Nanobody edits against a Bacillota beta-barrel assembly-enhancing protease

The binder, a 117-residue nanobody, covers a mostly helical surface where leucine, alanine and proline side chains lie alongside lysines and a tyrosine. This surface belongs to a beta-barrel assembly-enhancing protease from Bacillota, and the sequence shown may be a single domain of it. All structures and effects on binding described here are computed predictions, not measurements.

Target sequence: MSFVEALERKLDQLMKEPDHPQTFNHIGVLLYQMKDLQAAAMYFQRAYQLNPLNEDVLYNYASLLYQQGEFQQAIPIYKAYLALNENDIEMIQKLGDCYYHLGEYESAGKMYEALQKYREENL

Starting nanobody: EVQLVESGGGLVQPGGSLTLSCAASGFTFSDYDMAWYRQAPGKKRELVAFIFSDGTPLYMDSVKGRFTISRDNAKNSVYLQMNSLRAEDTAVYYCAAMDRLTGRLSWGQGTLVTVSS

A model of the two together, with the target as the first chain:
């Protein structure tokens, strides 16, 4: 099945169930794989609005926002993910990186220090 | 040091309502995102609702439409209004504070909610 055929099936599914967040998330993933990042972001955003505590949606939306340089927007999404997955080293790192890219170096430093301590405790 | 004290737990009939409160001290409350978690017997502690420092709430699907999280920064408090309670809502409820910058969670001692005829 081609990406276009998979996308058409998901769009048909969405017409039948217009507020189903997983359908929006799946469309976002397909659009991302097709390199339409702007459209992918719109579908991930809608999936997030419908269910802002869906782990897959949070991961996909935050990752795309980060890739697009939307660091301020990404911060609350990473925080919601951490509420579901406490002590996730990768997401703690990403939160710190967002602060760094925004020029908030004291905030980023605190996050990197916490990450270093966590890694030392788990060597 | 972060201190969180939950209150308002008790016995309630199915379909009833209950309000949980959490008094916070030892930190700048407005800098923290706040949450309620619960742990039913034999289960892992799970997120119920989350509220950002700006007051924006998030809800797990299991409680959406029935529970309301809110915060009062002047009183350093977070609340959970629980309506249409079900037997499945029986758990120890924990208040939690997420440091805005580090994402680390601090926990209260918990308050028991029992939903039973």
């Amino acid at each position: 099945m081609s990406f276009v055929e998979a996308l058409e099936r998901k769009l048909d599914q969405l017409m039948k169930e217009p507020d189903h967040p997983q359908t929006f998330n799946h469309i976002g993933v397909l659009l991302y794989q097709m390199k339409d990042l702007q459209a992918a972001a719109m579908y991930f955003q809608r999936a997030y609005q419908l269910n802002p505590l869906n782990e897959d949606v949070l991961y996909n939306y935050a990752s795309l926002l980060y890739q697009q340089g939307e660091f301020q927007q990404a911060i609350p999404i990473y925080k919601a993910y951490l509420a579901l997955n406490e002590n996730d080293i990768e997401m703690i790192q990403k939160l710190g990186d967002c602060y760094y890219h925004l020029g908030e170096y004291e905030s980023a430093g605190k996050m990197y220090e916490a990450l270093q301590k966590y890694r030392e405790e788990n060597l | 040091e972060v201190q969180l004290v939950e209150s308002g737990g008790g016995l309630v009939q199915p379909g009833g309502s209950l309000t949980l409160s959490c008094a916070a001290s030892g930190f700048t409350f407005s800098d923290y995102d706040m949450a309620w978690y619960r742990q039913a017997p034999g289960k892992k502690r799970e997120l119920v609702a989350f509220i950002f420092s700006d007051g924006t709430p998030l809800y797990m699907d299991s409680v959406k439409g029935r529970f309301t999280i809110s915060r009062d920064n002047a009183k350093n408090s977070v609340y959970l209004q629980m309506n249409s309670l079900r037997a499945e809502d029986t758990a120890v409820y924990y208040c939690a504070a997420m440091d805005r910058l580090t994402g680390r969670l601090s926990w209260g001692q918990g308050t028991l909610v029992t939903v039973s005829s």

Residues are numbered sequentially along each chain, not by an antibody scheme. At the start, the binder's framework and CDR2 cover target P52, L53, P76, A83 and L84. Binder D33 in CDR1 forms a salt bridge with target K79, and CDR3 reaches across target K79, L82, E86, Y99 and K110. Each trial is made on, and compared with, the working design, meaning the best design so far.

1. M98S with L101G is predicted to diminish binding sharply. In the working design's CDR3, M98 rests on target K79, L82 and A83, and L101 on target Y99. Serine and glycine remove most of that nonpolar bulk, which may explain the loss. The variant has no reliable placement on the target, so its new contacts are unknown.

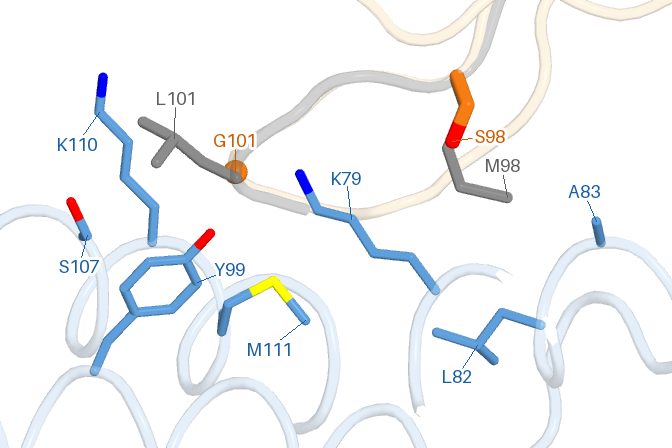
M98S and L101G overlaid on the earlier pose near target K79, L82, A83 and Y99, with old side chains gray, new ones orange and target residues blue. The close-ups each come from a single predicted structure, whose polar contacts are dashed; the text goes by what most predictions agree on, which may be fewer bonds.

2. Y59V in CDR2 with L105Y in CDR3 gives a large predicted loss. Binder Y59 only grazes target L53, while binder L105 lies against target E86. The variant's position is uncertain, and these modest contacts do not explain so large an effect.

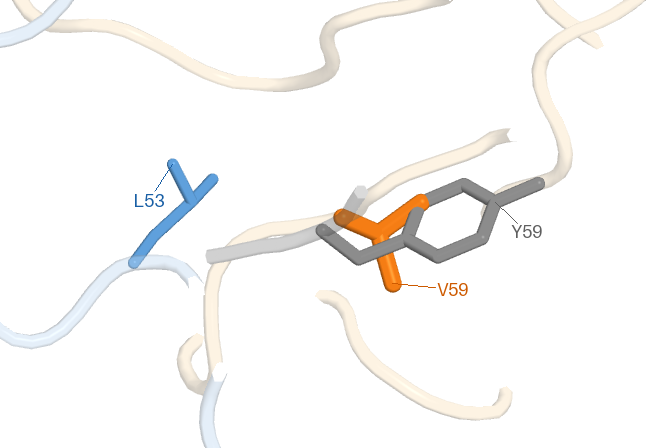
Y59V beside target L53, superimposed on the earlier pose.

3. With L101N and G103L, both in CDR3, predicted affinity decreases steeply. Asparagine puts a polar amide where leucine meets target Y99, and leucine replaces a glycine that just brushes target M111. No dependable complex emerges, so poorer packing and a crowded loop are only possible causes.

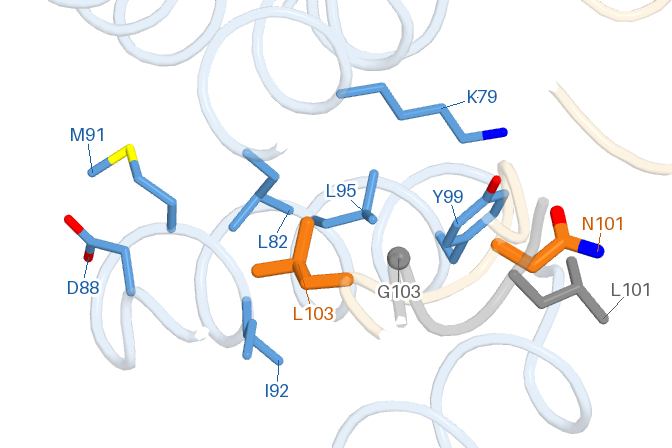
L101N and G103L on the earlier pose, near target L82, L95 and Y99.

4. The variant with D33L and L101N is expected to be a much weaker binder. Leucine cannot keep the salt bridge from binder D33 to target K79, and asparagine again offers target Y99 less nonpolar surface. Either edit could be responsible, and the new contacts cannot be assigned.

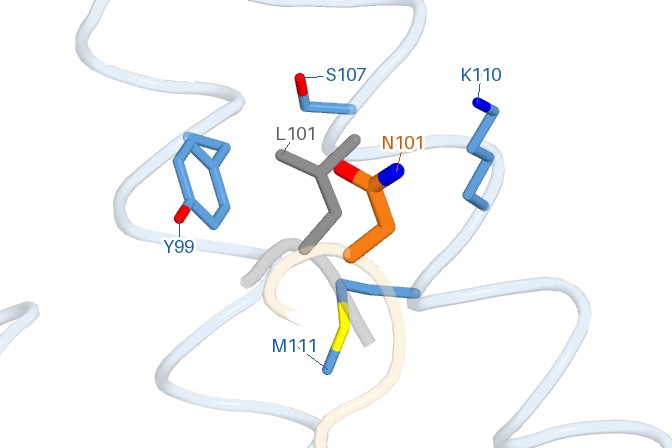
L101N overlaid on the earlier pose, with target Y99, S107, K110 and M111.

5. M98E with R100W is predicted to diminish binding greatly. Binder R100 in CDR3 hydrogen-bonds through its backbone to target K79 and Y99, though its charge sits near that of K79. Removing this repulsion and adding an acid looks attractive, yet the variant finds no convincing fit. Perhaps glutamate suits the site beside target L82 and A83 poorly, or tryptophan is too bulky.

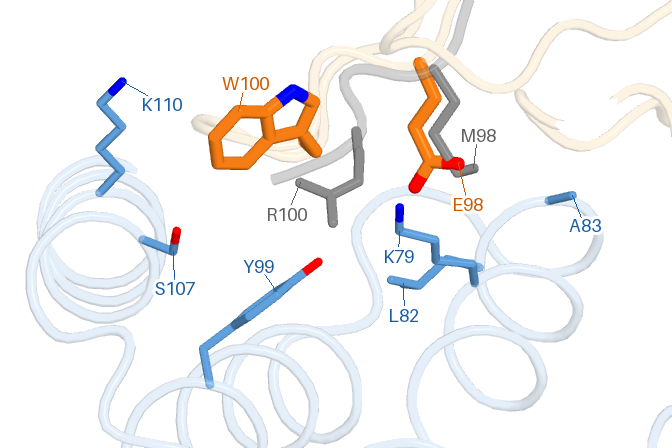
M98E and R100W on the earlier pose, beside target K79, L82, A83 and Y99.

6. L58Y with L101F brings a large predicted loss. Binder L58 in CDR2 sits against target P52 and L53, and binder L101 against target Y99. Both leucines become larger, flat rings that may not fit the same spaces, although the modelled complex is too uncertain to show this.

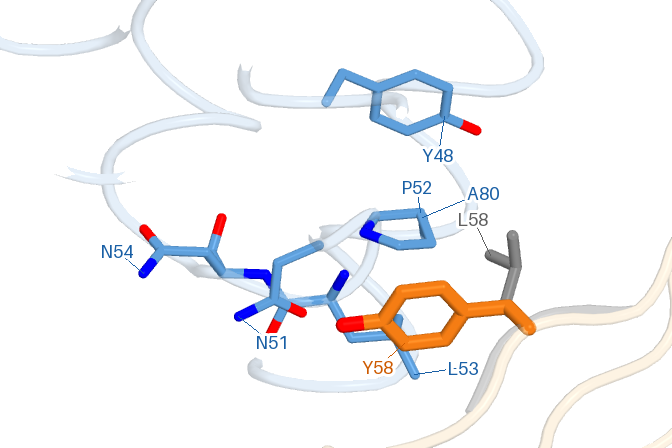
L58Y superimposed on the earlier pose, near target Y48, P52 and L53.

7. With R100W and G103K, predicted affinity decreases. The edits remove a positive charge near target K79 but add another at the glycine beside target M111. Extra bulk could disturb the backbone hydrogen bonds of binder position 100, but there is no trustworthy pose to confirm it.

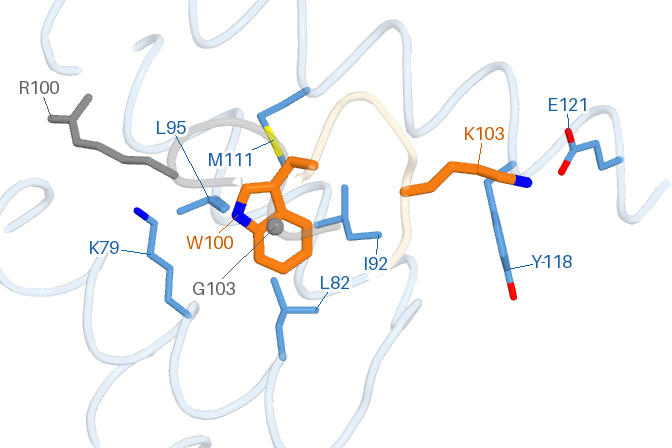
R100W and G103K overlaid on the earlier pose, with target K79, L82 and M111.

8. M98Q with R100Y is expected to make a weaker binder. Both positions contact target K79 in the working design. One gains a polar amide and the other trades a flexible, charged chain for a ring. The variant's placement is doubtful, and the two effects cannot be separated.

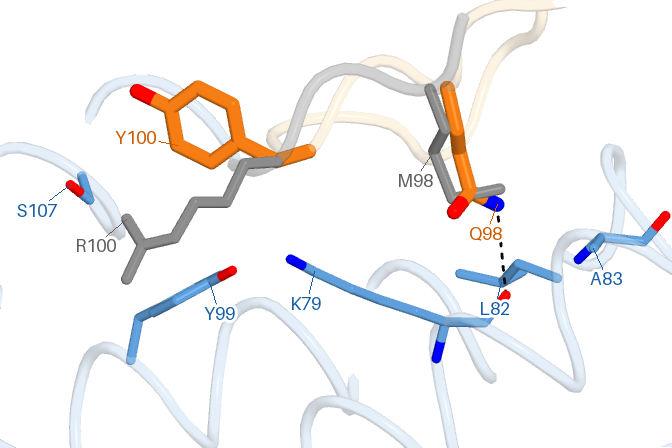
M98Q and R100Y near target K79, L82, A83 and Y99.

9. L58M with M98Y is predicted to diminish binding substantially. Methionine replaces a branched side chain against target P52 and L53, while tyrosine brings a rigid ring to the site on target K79, L82 and A83. Crowding there is plausible, but the new arrangement is unresolved.

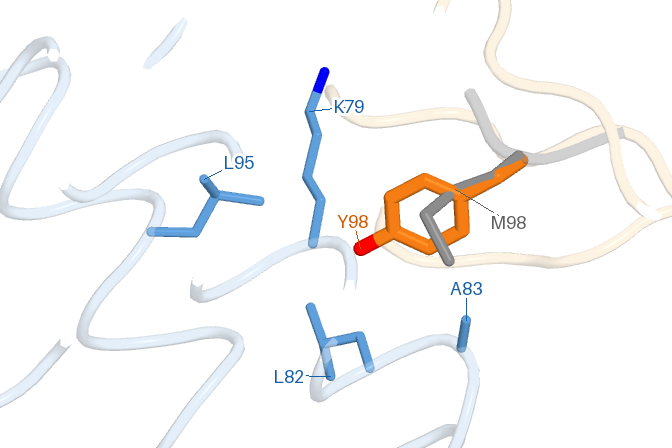
M98Y on the earlier pose, among target K79, L82, A83 and L95.

10. D99N with L101S gives a large predicted loss. Binder D99 has no consistent target contact, though it might help shape CDR3. Serine at 101 offers target Y99 far less surface than leucine does. The variant cannot be placed reliably, and the starting nanobody remains the working design.

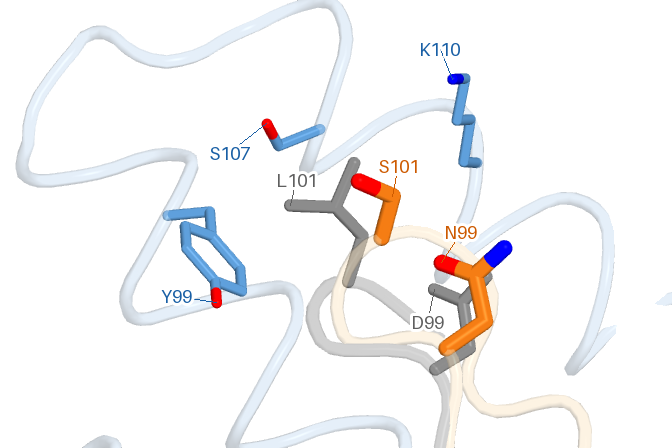
D99N and L101S overlaid on the earlier pose, with target Y99, S107 and K110.

11. D33N with M98Q gives a large predicted gain, and both edits enter the working design. Binder N33 gives up the salt bridge and only skims target K79, while binder Q98 lies against that lysine and hydrogen-bonds to its backbone. Binder R100 no longer holds its charge close to target K79, and binder L101 leaves target Y99. The new bond and reduced repulsion may outweigh the lost contacts. M98Q also appears in the loss of trial 8, however, so its partner edit seems to matter.

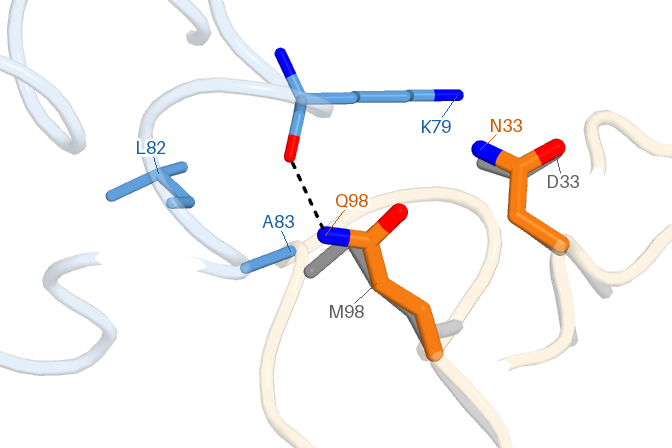
D33N and M98Q beside target K79, L82 and A83.

12. With F52M and L58I, both in CDR2, predicted affinity decreases sharply. Binder F52 lays its ring on target P76, and binder L58 covers target P52 and L53. Both replacements remain nonpolar, yet no clear binding mode results, which suggests that shape matters at one or both sites.

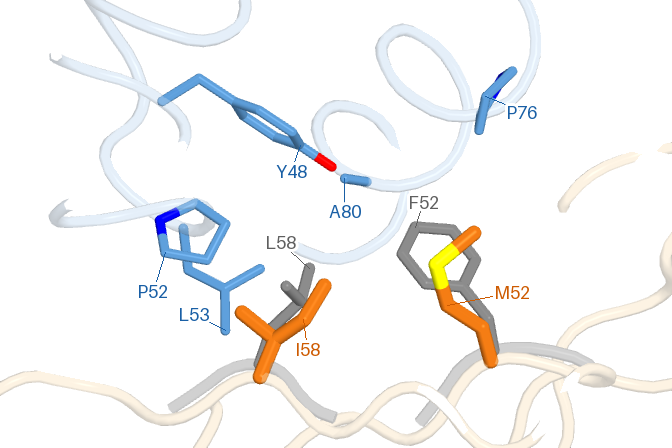
F52M and L58I near target P52, L53 and P76.

13. F52Y with L101I is predicted to boost binding, and both edits are kept. Binder Y52 preserves the ring contact with target P76 and adds a hydrogen bond to its backbone, as a hydroxyl allows. Binder L101 by now rests on target K110, whereas I101 contacts target Y99, S107 and K110 and makes a backbone hydrogen bond to Y99. Each edit adds contacts with little change in size, so both may contribute.

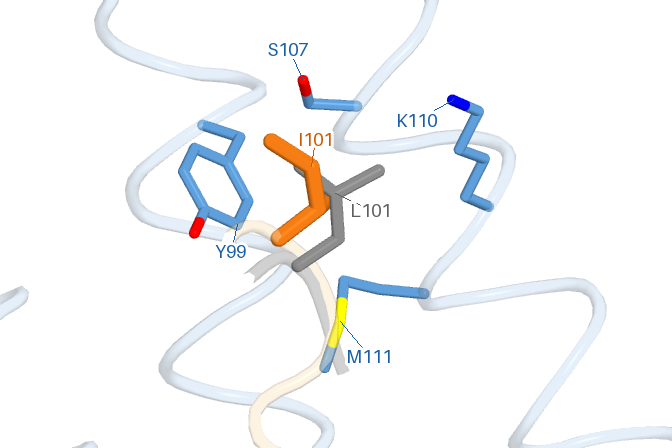
L101I with target Y99, S107, K110 and M111.

14. With R100D and G103A, predicted affinity increases, and both edits carry forward. Binder D100 keeps the backbone hydrogen bond to target K79, and an acid may suit the neighborhood of that lysine better than arginine. Binder A103 sets a methyl group against target L82, where glycine had no stable contact. In the binder's framework, D61 also regains the hydrogen bond to target N51 seen at the start.

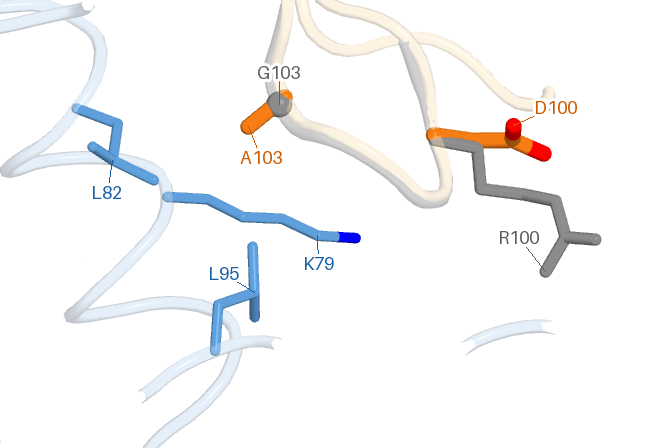
R100D and G103A beside target K79, L82 and L95.

15. I101G with L105N is expected to make a far weaker binder. The nanobody adopts a different pose, in which the G101 backbone hydrogen-bonds to target N25 and N60 and the contacts with target Y99, S107 and K110 are gone. Binder N105 loses the leucine's contact with target E86. One or both nonpolar side chains probably help hold CDR3 in place.

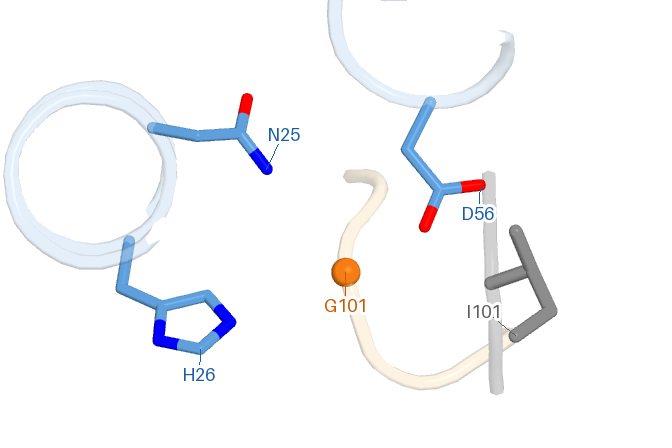
I101G near target N25, H26 and D56, with the old binder superimposed on the new pose.

16. Y52F with A103N is predicted to diminish binding greatly. Binder F52 still covers target P76 but lacks the hydroxyl to bond with its backbone, and binder N103 still touches target L82. Elsewhere, binder I101 loses its packing and hydrogen bond with target Y99, and binder L47 leaves target A83. The larger residue at 103 may shift the interface, but its effect cannot be separated from that of the missing hydroxyl.

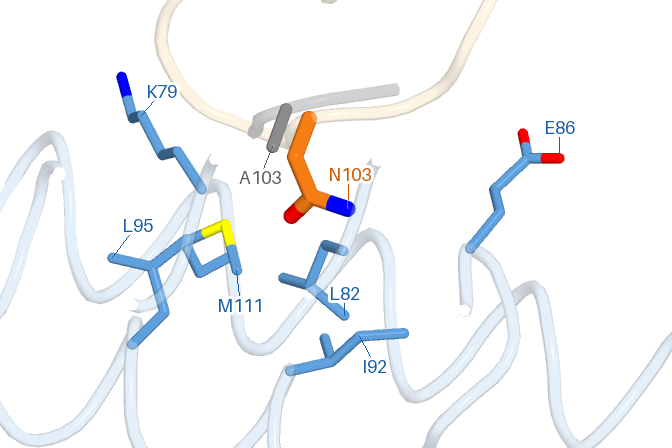
A103N among target K79, L82, E86 and L95.

17. F50N with D100V brings a large predicted loss. Binder F50 in CDR2 covers target A83, whereas N50 makes no lasting contact. Binder V100 retains the backbone bond to target K79, and binder A103 now touches that lysine too. However, binder L47 parts from target A83, and binder Y52 from target P76. This suggests that the F50 ring supports its neighbors, though losing the charge at 100 may also count.

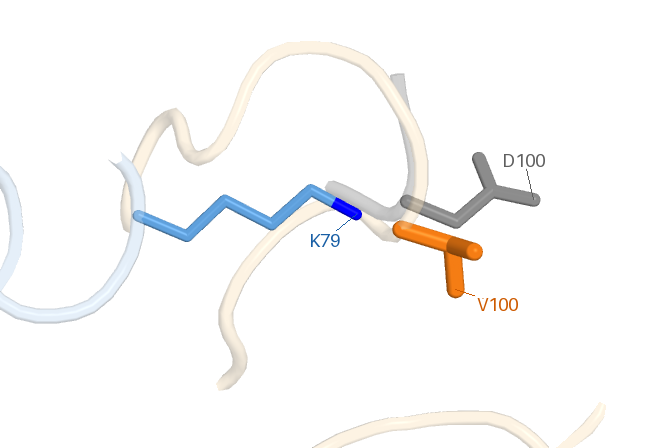
D100V beside target K79.

The best design overall is the working design from trial 14, carrying D33N, F52Y, M98Q, R100D, L101I and G103A. It is expected to be a much stronger binder than the starting nanobody, and its interface is modelled with confidence.

Final nanobody: EVQLVESGGGLVQPGGSLTLSCAASGFTFSDYNMAWYRQAPGKKRELVAFIYSDGTPLYMDSVKGRFTISRDNAKNSVYLQMNSLRAEDTAVYYCAAQDDITARLSWGQGTLVTVSS

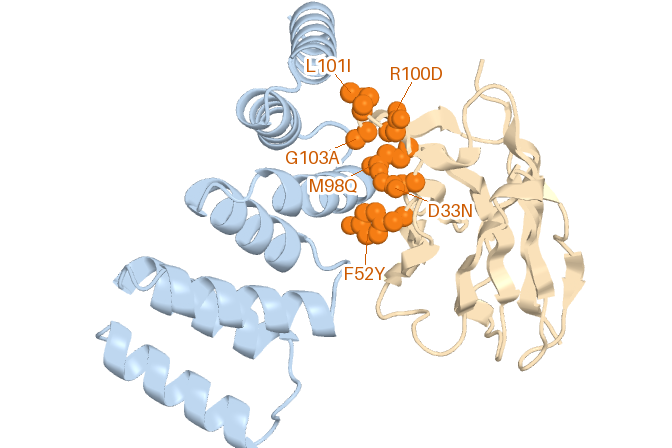
The whole final complex, with the target pale blue, the binder pale orange and side chains that differ from the start as orange spheres.

The predictions favor a binder that covers this target's nonpolar patches and hydrogen-bonds to the backbone beside them. Binder L47, F50, L58 and M60 supply the nonpolar cover for target P52, L53, A83 and L84. Around them, binder Y37 and K64 bond to the backbone of target A83 and L50, and binder D61 bonds to target N51. Of these, only positions 50 and 58 are probed by edits. At binder position 52, tyrosine offers target P76 both a ring and a hydroxyl.

Around target K79, the favored binder combination is a neutral N33, a hydrogen-bonding Q98 and a short, acidic D100, with no need for the original salt bridge. Further along CDR3, the predictions favor aliphatic side chains: isoleucine at 101 against target Y99, S107 and K110, a small alanine at 103 against target L82, and leucine at 105 against target E86.

Because every trial pairs two edits, advice on any single position is an inference. Within that limit, the predictions favor avoiding glycine or small polar residues at binder position 101, aromatic rings at 58, 98, 100, 101 and 105, anything larger than alanine at 103, and removal of the rings at 50 and 52.